# Refining an antibody Fv against a DUF6894 protein

The target is a DUF6894 domain-containing protein from Hyphomicrobiales. The binding site spans strands, loops and a helical face, with many acidic side chains surrounding a hydrophobic patch.

Target sequence: MPRYFLHIRDRDGFTEDAEGAEFEGLAQAVAAAIVGARDILAEQIEEGRPLDGDRIEICDEGGALVETVRFADIVEIKPSFRRY

Starting Fv: VH: EVQLVESGGGLVQPGGSLRLSCAASGFTNSKYSDHWVRQSPGKGLEWVARINTDDGKTRYADSVKGRFTISADTSKNTAYLQMNSLRAEDTAIYYCSREPEYSPFGRVYWGQGTLVTVSS VL: DIQMTQSPILLSASVGDRVTITCRASQDIYRRLAWYQQRTNGSPRLLIYSADRLRSGVPSRFSGSRSGTDFTLTISSLQPEDIADYYCQQSRGYRFTFGAGTKVEIK

Here is the predicted structure of the unmutated complex.
Amino acid sequence: MPRYFLHIRDRDGFTEDAEGAEFEGLAQAVAAAIVGARDILAEQIEEGRPLDGDRIEICDEGGALVETVRFADIVEIKPSFRRY
Amino acid sequence: EVQLVESGGGLVQPGGSLRLSCAASGFTNSKYSDHWVRQSPGKGLEWVARINTDDGKTRYADSVKGRFTISADTSKNTAYLQMNSLRAEDTAIYYCSREPEYSPFGRVYWGQGTLVTVSS
Amino acid sequence: DIQMTQSPILLSASVGDRVTITCRASQDIYRRLAWYQQRTNGSPRLLIYSADRLRSGVPSRFSGSRSGTDFTLTISSLQPEDIADYYCQQSRGYRFTFGAGTKVEIK
């Protein structure tokens, strides 16, 4: 099974996935990245912290970037009208 | 391959001091926290201290506050624990642990530990 | 500080048994709980993060669950290599707390 590395980028920083994980294919690695992004966002919301992550970069064993999962694509916040 | 290696343990008398080091290799993270966790003989794990290398914030367990100081030199990829006013109850194996700022996949790493013995 | 009350202290079971270890947090920690395994003379090994997420490479017989402030580690079929000490660890805020530990042995 191919191994992928799910690195995390925020505005000014980088969190390396030094270990990686084996997946059946890229589609399964993308699914895992989506779950990971949701977990990160949920934790930040629970702690009342800024949502400052940008994306998860999926790299193969050779270090090539093969897919990106943006945090902005994981959540949708629709504006609402407020009445007094 | 990532690795954490503790050093600086040894035998010291009560009231003495030691400085532990945790040397990291193979890591390219720009933001992370380093921890010290100790384990007394025949006892459980006890968290000791944390430093966040992004904002420099430190935290200590009440049992060591005022006596121990955690620090980091990010240019050497090394964390330190300065232990002062040592007591017999500080005798333990001291582990370092590194946690990337975001770890949605359980990417926490541990060293092998270094033994500190405080005895007269 | 948040206290973690872990039970039992000692668990004796046979190979193939389903075993359960529990931790109770003294206040709400959401899903900020991890389970660690530590074999004799070994460093702690992370099994479960975020209450119920299995770390890559950990056998699927391990699972975690949460009900409010009560957390459970389950080994569905105990194996000889599972002889170890087990610890829960909360990570809410900047302070961490470990449970007192559970020694698992084969009878």

All structures here are predictions, and every outcome is calculated from them rather than measured. Numbering is sequential along each chain. Antibody residues carry a VH or VL prefix, while unprefixed residues belong to the target. Each round is compared with the parent sequence, the best design so far.

## Round 1: VL Y30W

VL Y30W is predicted to be tolerated, with no clear gain. Tryptophan lies against E46 as tyrosine does, so the larger ring appears to add little. The parent sequence stays.

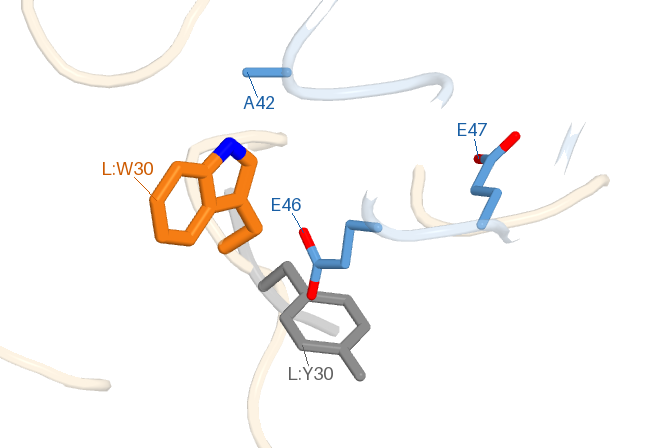
VL Y30W near A42, E46 and E47, with the old side chain gray, the new one orange and target residues blue. Only one of the repeated predictions is pictured each time, with dashes for its possible hydrogen bonds; the text goes by what most predictions agree on, which may be fewer bonds.

## Round 2: VH S30A + VL Y30D + VL R32H + VL S56T

With VH S30A + VL Y30D + VL R32H + VL S56T, predicted affinity falls, and the set is dropped. The variant cannot be placed reliably. In the parent sequence, VH S30 hydrogen-bonds to the F14 backbone and VL R32 forms a salt bridge with E43. Mostly neutral histidine would replace that charge poorly, and VL D30 could repel E46.

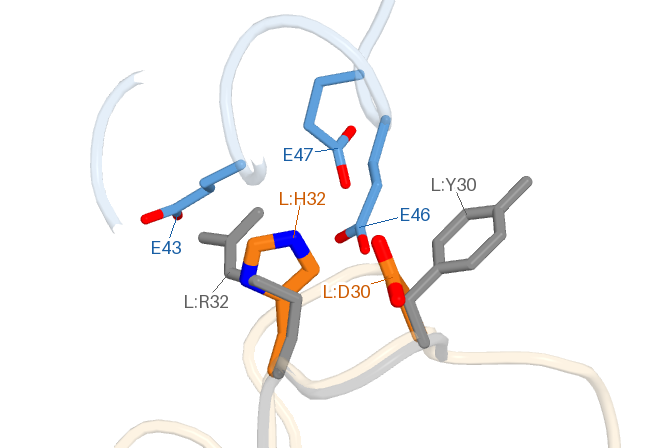
VL R32H and VL Y30D, overlaid on the parent pose near E43, E46 and E47.

## Round 3: VL R32H + VL R55N + VL S56R

VL R32H + VL R55N + VL S56R is strongly disfavored by the calculation and is discarded. No dependable pose emerges. The substitutions remove the arginines paired with E43 and E19, and a new arginine at VL 56 apparently cannot compensate.

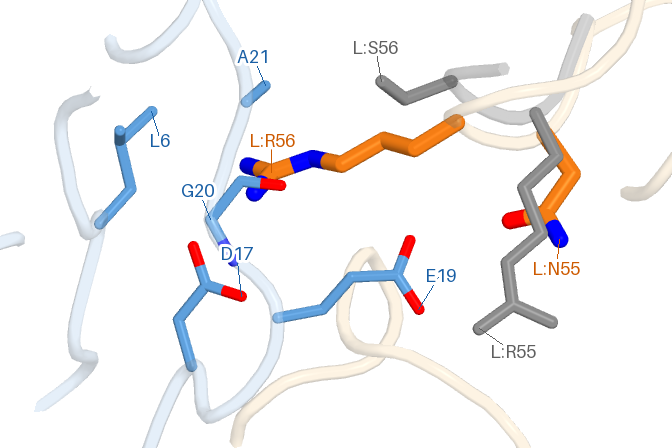
VL S56R and VL R55N, overlaid on the parent pose near D17, E19, G20 and A21.

## Round 4: VH K31R

VH K31R makes the modelled interaction stronger and enters the parent sequence. Lysine pairs with D10, whereas arginine, in a shifted pose, also reaches D12 and D52. Its broad guanidinium group can engage several carboxylates at once, which plausibly outweighs the lost hydrogen bond between VH T28 and E16.

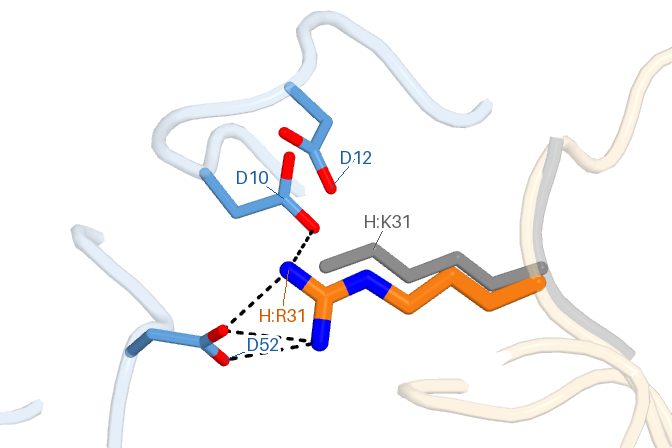
VH K31R with D10, D12 and D52, the old binder overlaid on the new pose.

## Round 5: VH S103K + VH Y109I + VL S56D

Predicted affinity holds level with VH S103K + VH Y109I + VL S56D, so the parent sequence stays. All three original residues only graze the target. In a shifted pose, VH K103 brushes E43, VH I109 makes no lasting contact and VL D56 rests against A21. VH Y102 gains a hydrogen bond to D10 while VH R31 loses D52, perhaps an even trade.

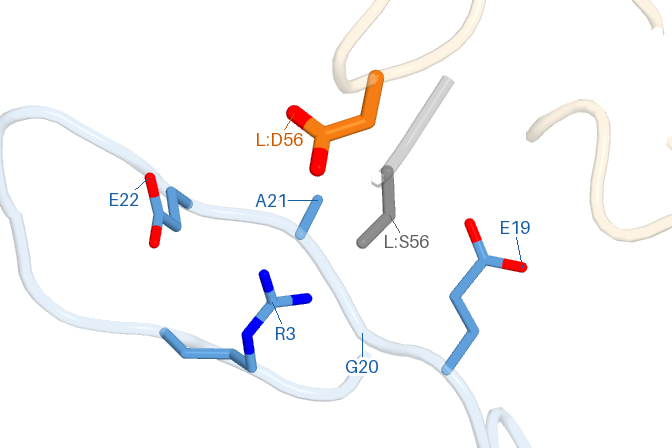
VL S56D beside E19, G20 and A21.

## Round 6: VH R59S + VH R107L + VL R32W

VH R59S + VH R107L + VL R32W is predicted to be very damaging and is set aside. The placement becomes uncertain. In the parent sequence, VH R59 pairs with E47, VH R107 with D17 and E19, and VL R32 with E43. Neutral replacements cannot form these salt bridges, a likely cause of the decline.

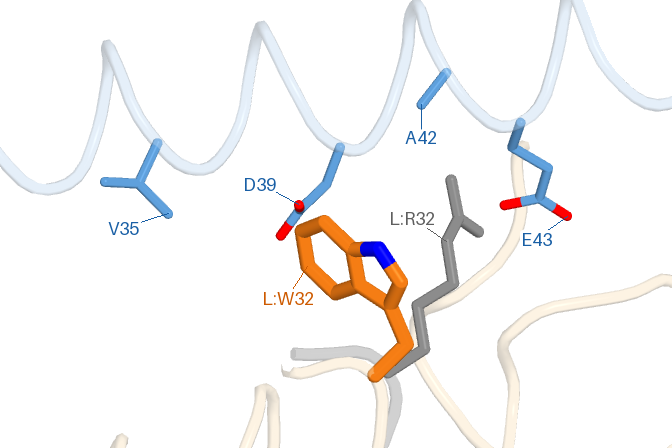
VL R32W, overlaid on the parent pose near D39, A42 and E43.

## Round 7: VH Y102I + VH F105R + VL Y94K

The modelled interaction gets much weaker with VH Y102I + VH F105R + VL Y94K, and the set is rejected. There is no trustworthy pose to inspect. In the parent sequence, VH Y102 covers I8, I40 and F71 and hydrogen-bonds to D52 and G53, while VH F105 lies against L6 and F23. Isoleucine lacks the polar tip, and VH R105 may bring charge into a hydrophobic spot.

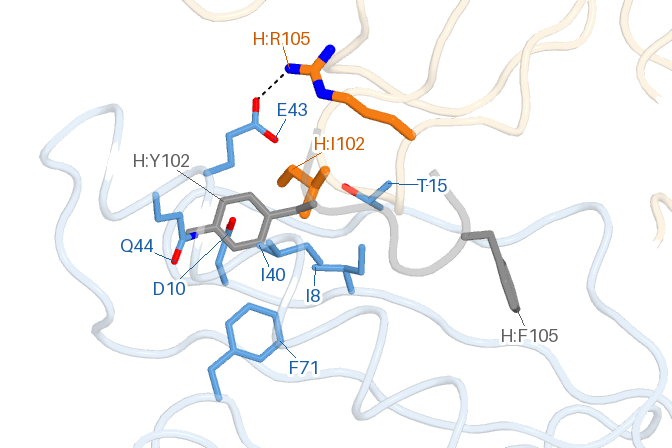
VH Y102I and VH F105R, shown with I8, I40, Q44 and F71.

## Round 8: VH N29K + VH F105Y + VL R32I + VL R53Q

Predicted affinity falls steeply for VH N29K + VH F105Y + VL R32I + VL R53Q, leaving the parent sequence in place. The model finds no convincing arrangement. VL I32 cannot form the E43 salt bridge, but residues contacting T15, L6 and V35 change too, so the cause stays unresolved.

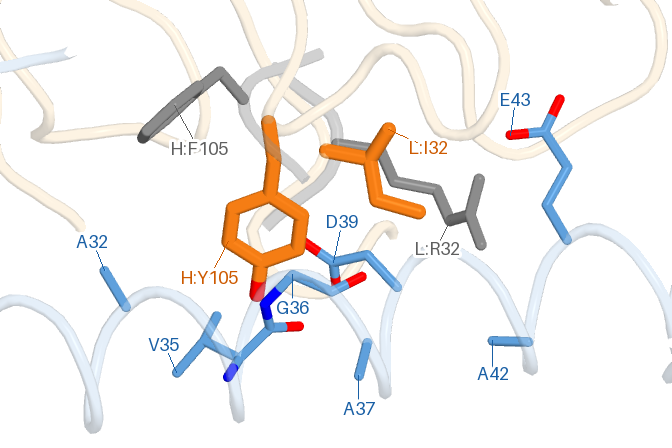
VH F105Y and VL R32I, overlaid on the parent pose near G36, D39 and E43.

## Round 9: VH R31T + VH D55E + VL R92T + VL G93D

The calculation heavily disfavors VH R31T + VH D55E + VL R92T + VL G93D, and none is kept. The pose is again unreliable. Threonine cannot reproduce the salt bridges of VH R31 with D10, D12 and D52, or of VL R92 with E46. Lengthening VH D55 might also disturb its pairing with R49.

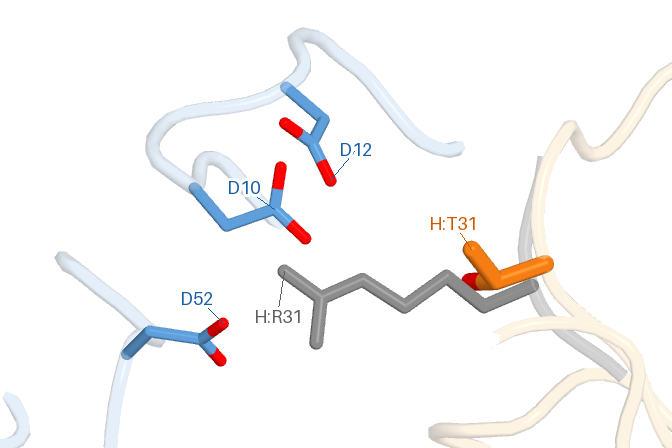
VH R31T, overlaid on the parent pose near D10, D12 and D52.

## Round 10: VH R59Q + VH F105Y + VL R32L + VL Y94R

VH R59Q + VH F105Y + VL R32L + VL Y94R weakens the modelled interaction and is not retained. The antibody binds in a different pose, without the salt bridges from VH 59 to E47 and VL 32 to E43. VL L32 now meets T15, VH Y105 contacts I8, I40 and D10, and VL R94 pairs with E19. These new contacts seem not to repay the losses.

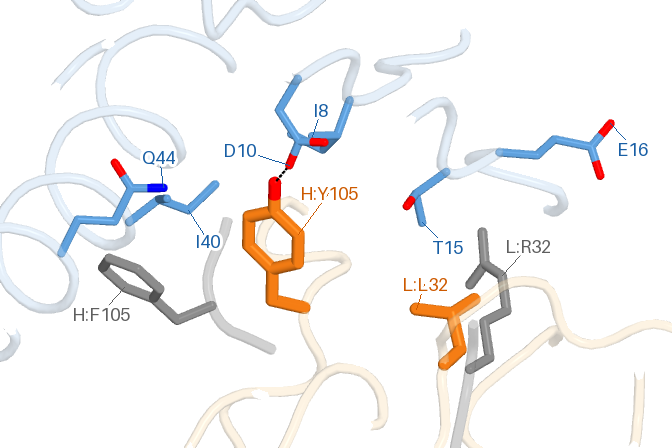
VH F105Y and VL R32L near I8, D10, T15 and I40, the old binder overlaid on the new pose.

## Round 11: VH P100L + VH Y102R + VH F105L

Predicted affinity rises with VH P100L + VH Y102R + VH F105L, giving a new parent sequence. VH R102 keeps tyrosine's contact with I8 and adds salt bridges to D10 and D54 and a hydrogen bond to Q44. VH L105 retains L6 from phenylalanine's wider footprint, and VH 100 has no persistent contact before or after. Elsewhere, VH T28 and VH N29 hydrogen-bond to E16. This round alone cannot apportion the credit.

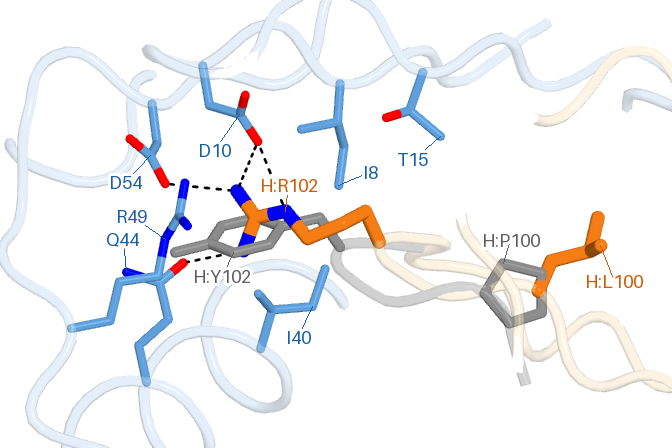
VH Y102R and VH P100L, shown with I8, D10, T15, Q44 and D54.

## Round 12: VH R102Y

The reversion VH R102Y is predicted to be about neutral, so arginine stays. Tyrosine gives up the D10 and D54 salt bridges but recovers contacts with I40 and F71 and hydrogen bonds to D52 and G53. Both residues combine a nonpolar surface with a polar tip, which may explain the tie. The previous gain therefore probably owes more to one or both leucines.

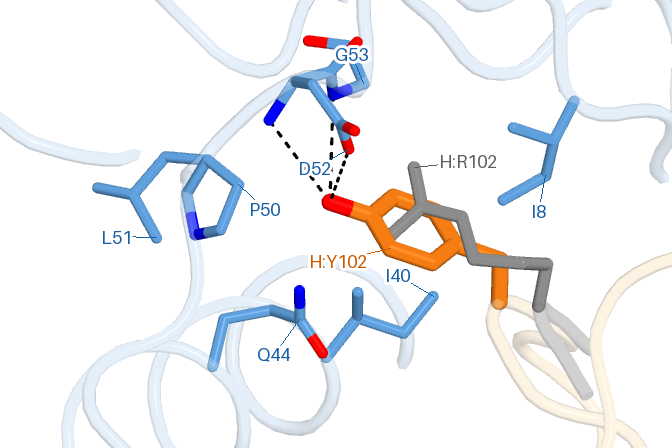
VH R102Y among I8, I40, Q44, D52 and G53.

## Round 13: VH T28N + VH S33Y + VH E101I + VL Y30R

VH T28N + VH S33Y + VH E101I + VL Y30R is predicted to be advantageous, and all four are carried forward. VL R30 forms salt bridges with D39 and E46, where tyrosine only skims A42. VH I101 removes a negative charge near E43, and its backbone hydrogen-bonds to T15. VH N28 keeps the bond to E16 and adds contact with A18, while VH 33 still makes no regular contact. Better charge matching is a reasonable explanation, though no substitution is isolated.

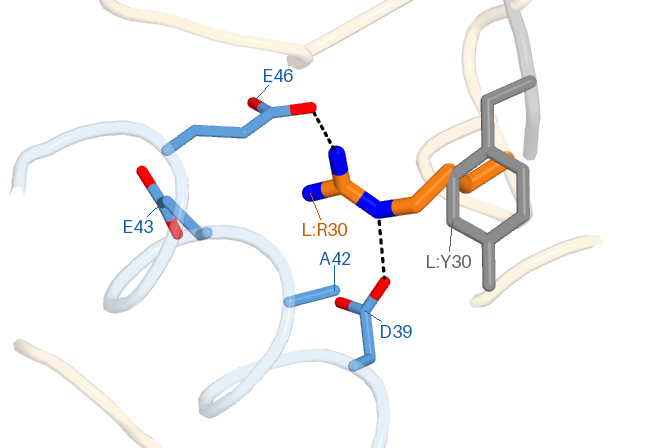
VL Y30R beside D39, A42, E43 and E46.

## Round 14: VH R31M + VH R102L + VL R30N + VL R53M

With VH R31M + VH R102L + VL R30N + VL R53M, predicted affinity drops sharply, so the parent sequence stands. VH M31 loses its hold on D10, and VH L102 merely brushes the target, with no pairing to D10 or D54. VL N30 trades salt bridges for a hydrogen bond to D39, and VL M53 settles against F23. Stripping positive charge from this acidic site probably costs more than the new contacts return.

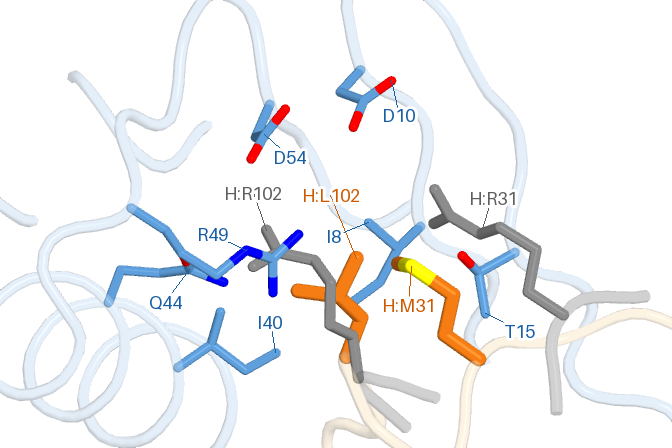
VH R102L and VH R31M, shown with I8, D10, T15 and D54.

## Round 15: VH T53A

VH T53A is favored by the calculation and is adopted. Neither threonine nor alanine makes a sustained target contact, so direct contacts do not explain the gain. The effect may be indirect: VH N29 gains contact with F14 and VH R102 with I40, although VL R30 loses D39.

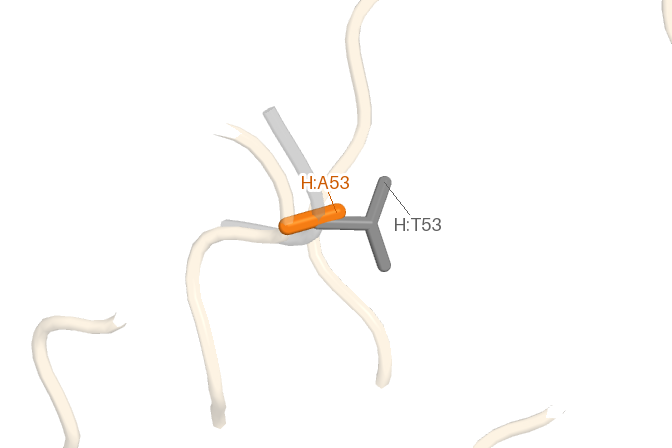
VH T53A, with no target residue close enough to be drawn.

## The resulting design

The best design carries VH T28N + K31R + S33Y + T53A + P100L + E101I + Y102R + F105L, together with VL Y30R. Its predicted binding is far stronger than that of the starting Fv, and its interface is modelled with confidence.

Final Fv: VH: EVQLVESGGGLVQPGGSLRLSCAASGFNNSRYYDHWVRQSPGKGLEWVARINADDGKTRYADSVKGRFTISADTSKNTAYLQMNSLRAEDTAIYYCSRELIRSPLGRVYWGQGTLVTVSS VL: DIQMTQSPILLSASVGDRVTITCRASQDIRRRLAWYQQRTNGSPRLLIYSADRLRSGVPSRFSGSRSGTDFTLTISSLQPEDIADYYCQQSRGYRFTFGAGTKVEIK

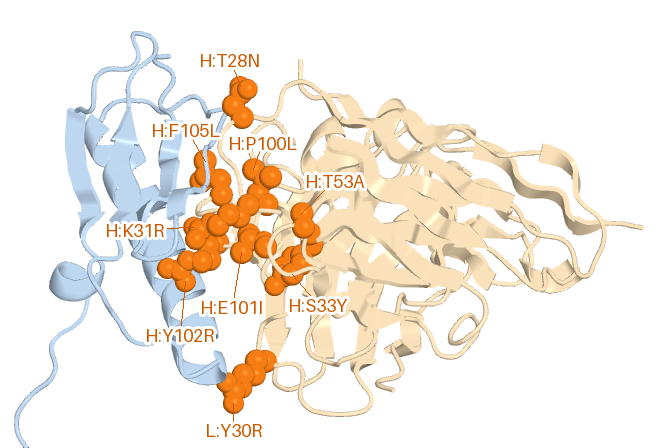
The final complex, with the target pale blue, the binder pale orange and side chains that differ from the start as orange spheres.

## What this target wants

The predictions favor arginines facing the acidic residues. VH R31 pairs with D10, and VH R107 and VL R55 with E19. Along the helix, VL R30, VL R32, VL R53 and VL R92 engage D39, E43 and E46 between them. The evidence is cleanest at VH 31, where arginine outperforms lysine as a single substitution.

At the hydrophobic patch of L6, I8, I40 and I56, the modelled interface relies on nonpolar VH P104 and VH L105. Beside them, VH 102 suits a large side chain with a polar tip, either arginine or tyrosine. Along F14, T15 and E16, VH 29, VH 30 and VH 101 supply hydrogen bonds involving backbone atoms, and VH L100 adds nonpolar contact. Alanine is preferred to threonine at VH 53.

The calculations argue against neutralizing the salt-bridging arginines, especially VL R32, and against purely aliphatic residues at VH 102, although these warnings all come from combined substitutions. Extra positive charge does not automatically help: it appears most useful where it can reach a target carboxylate without disrupting existing contacts.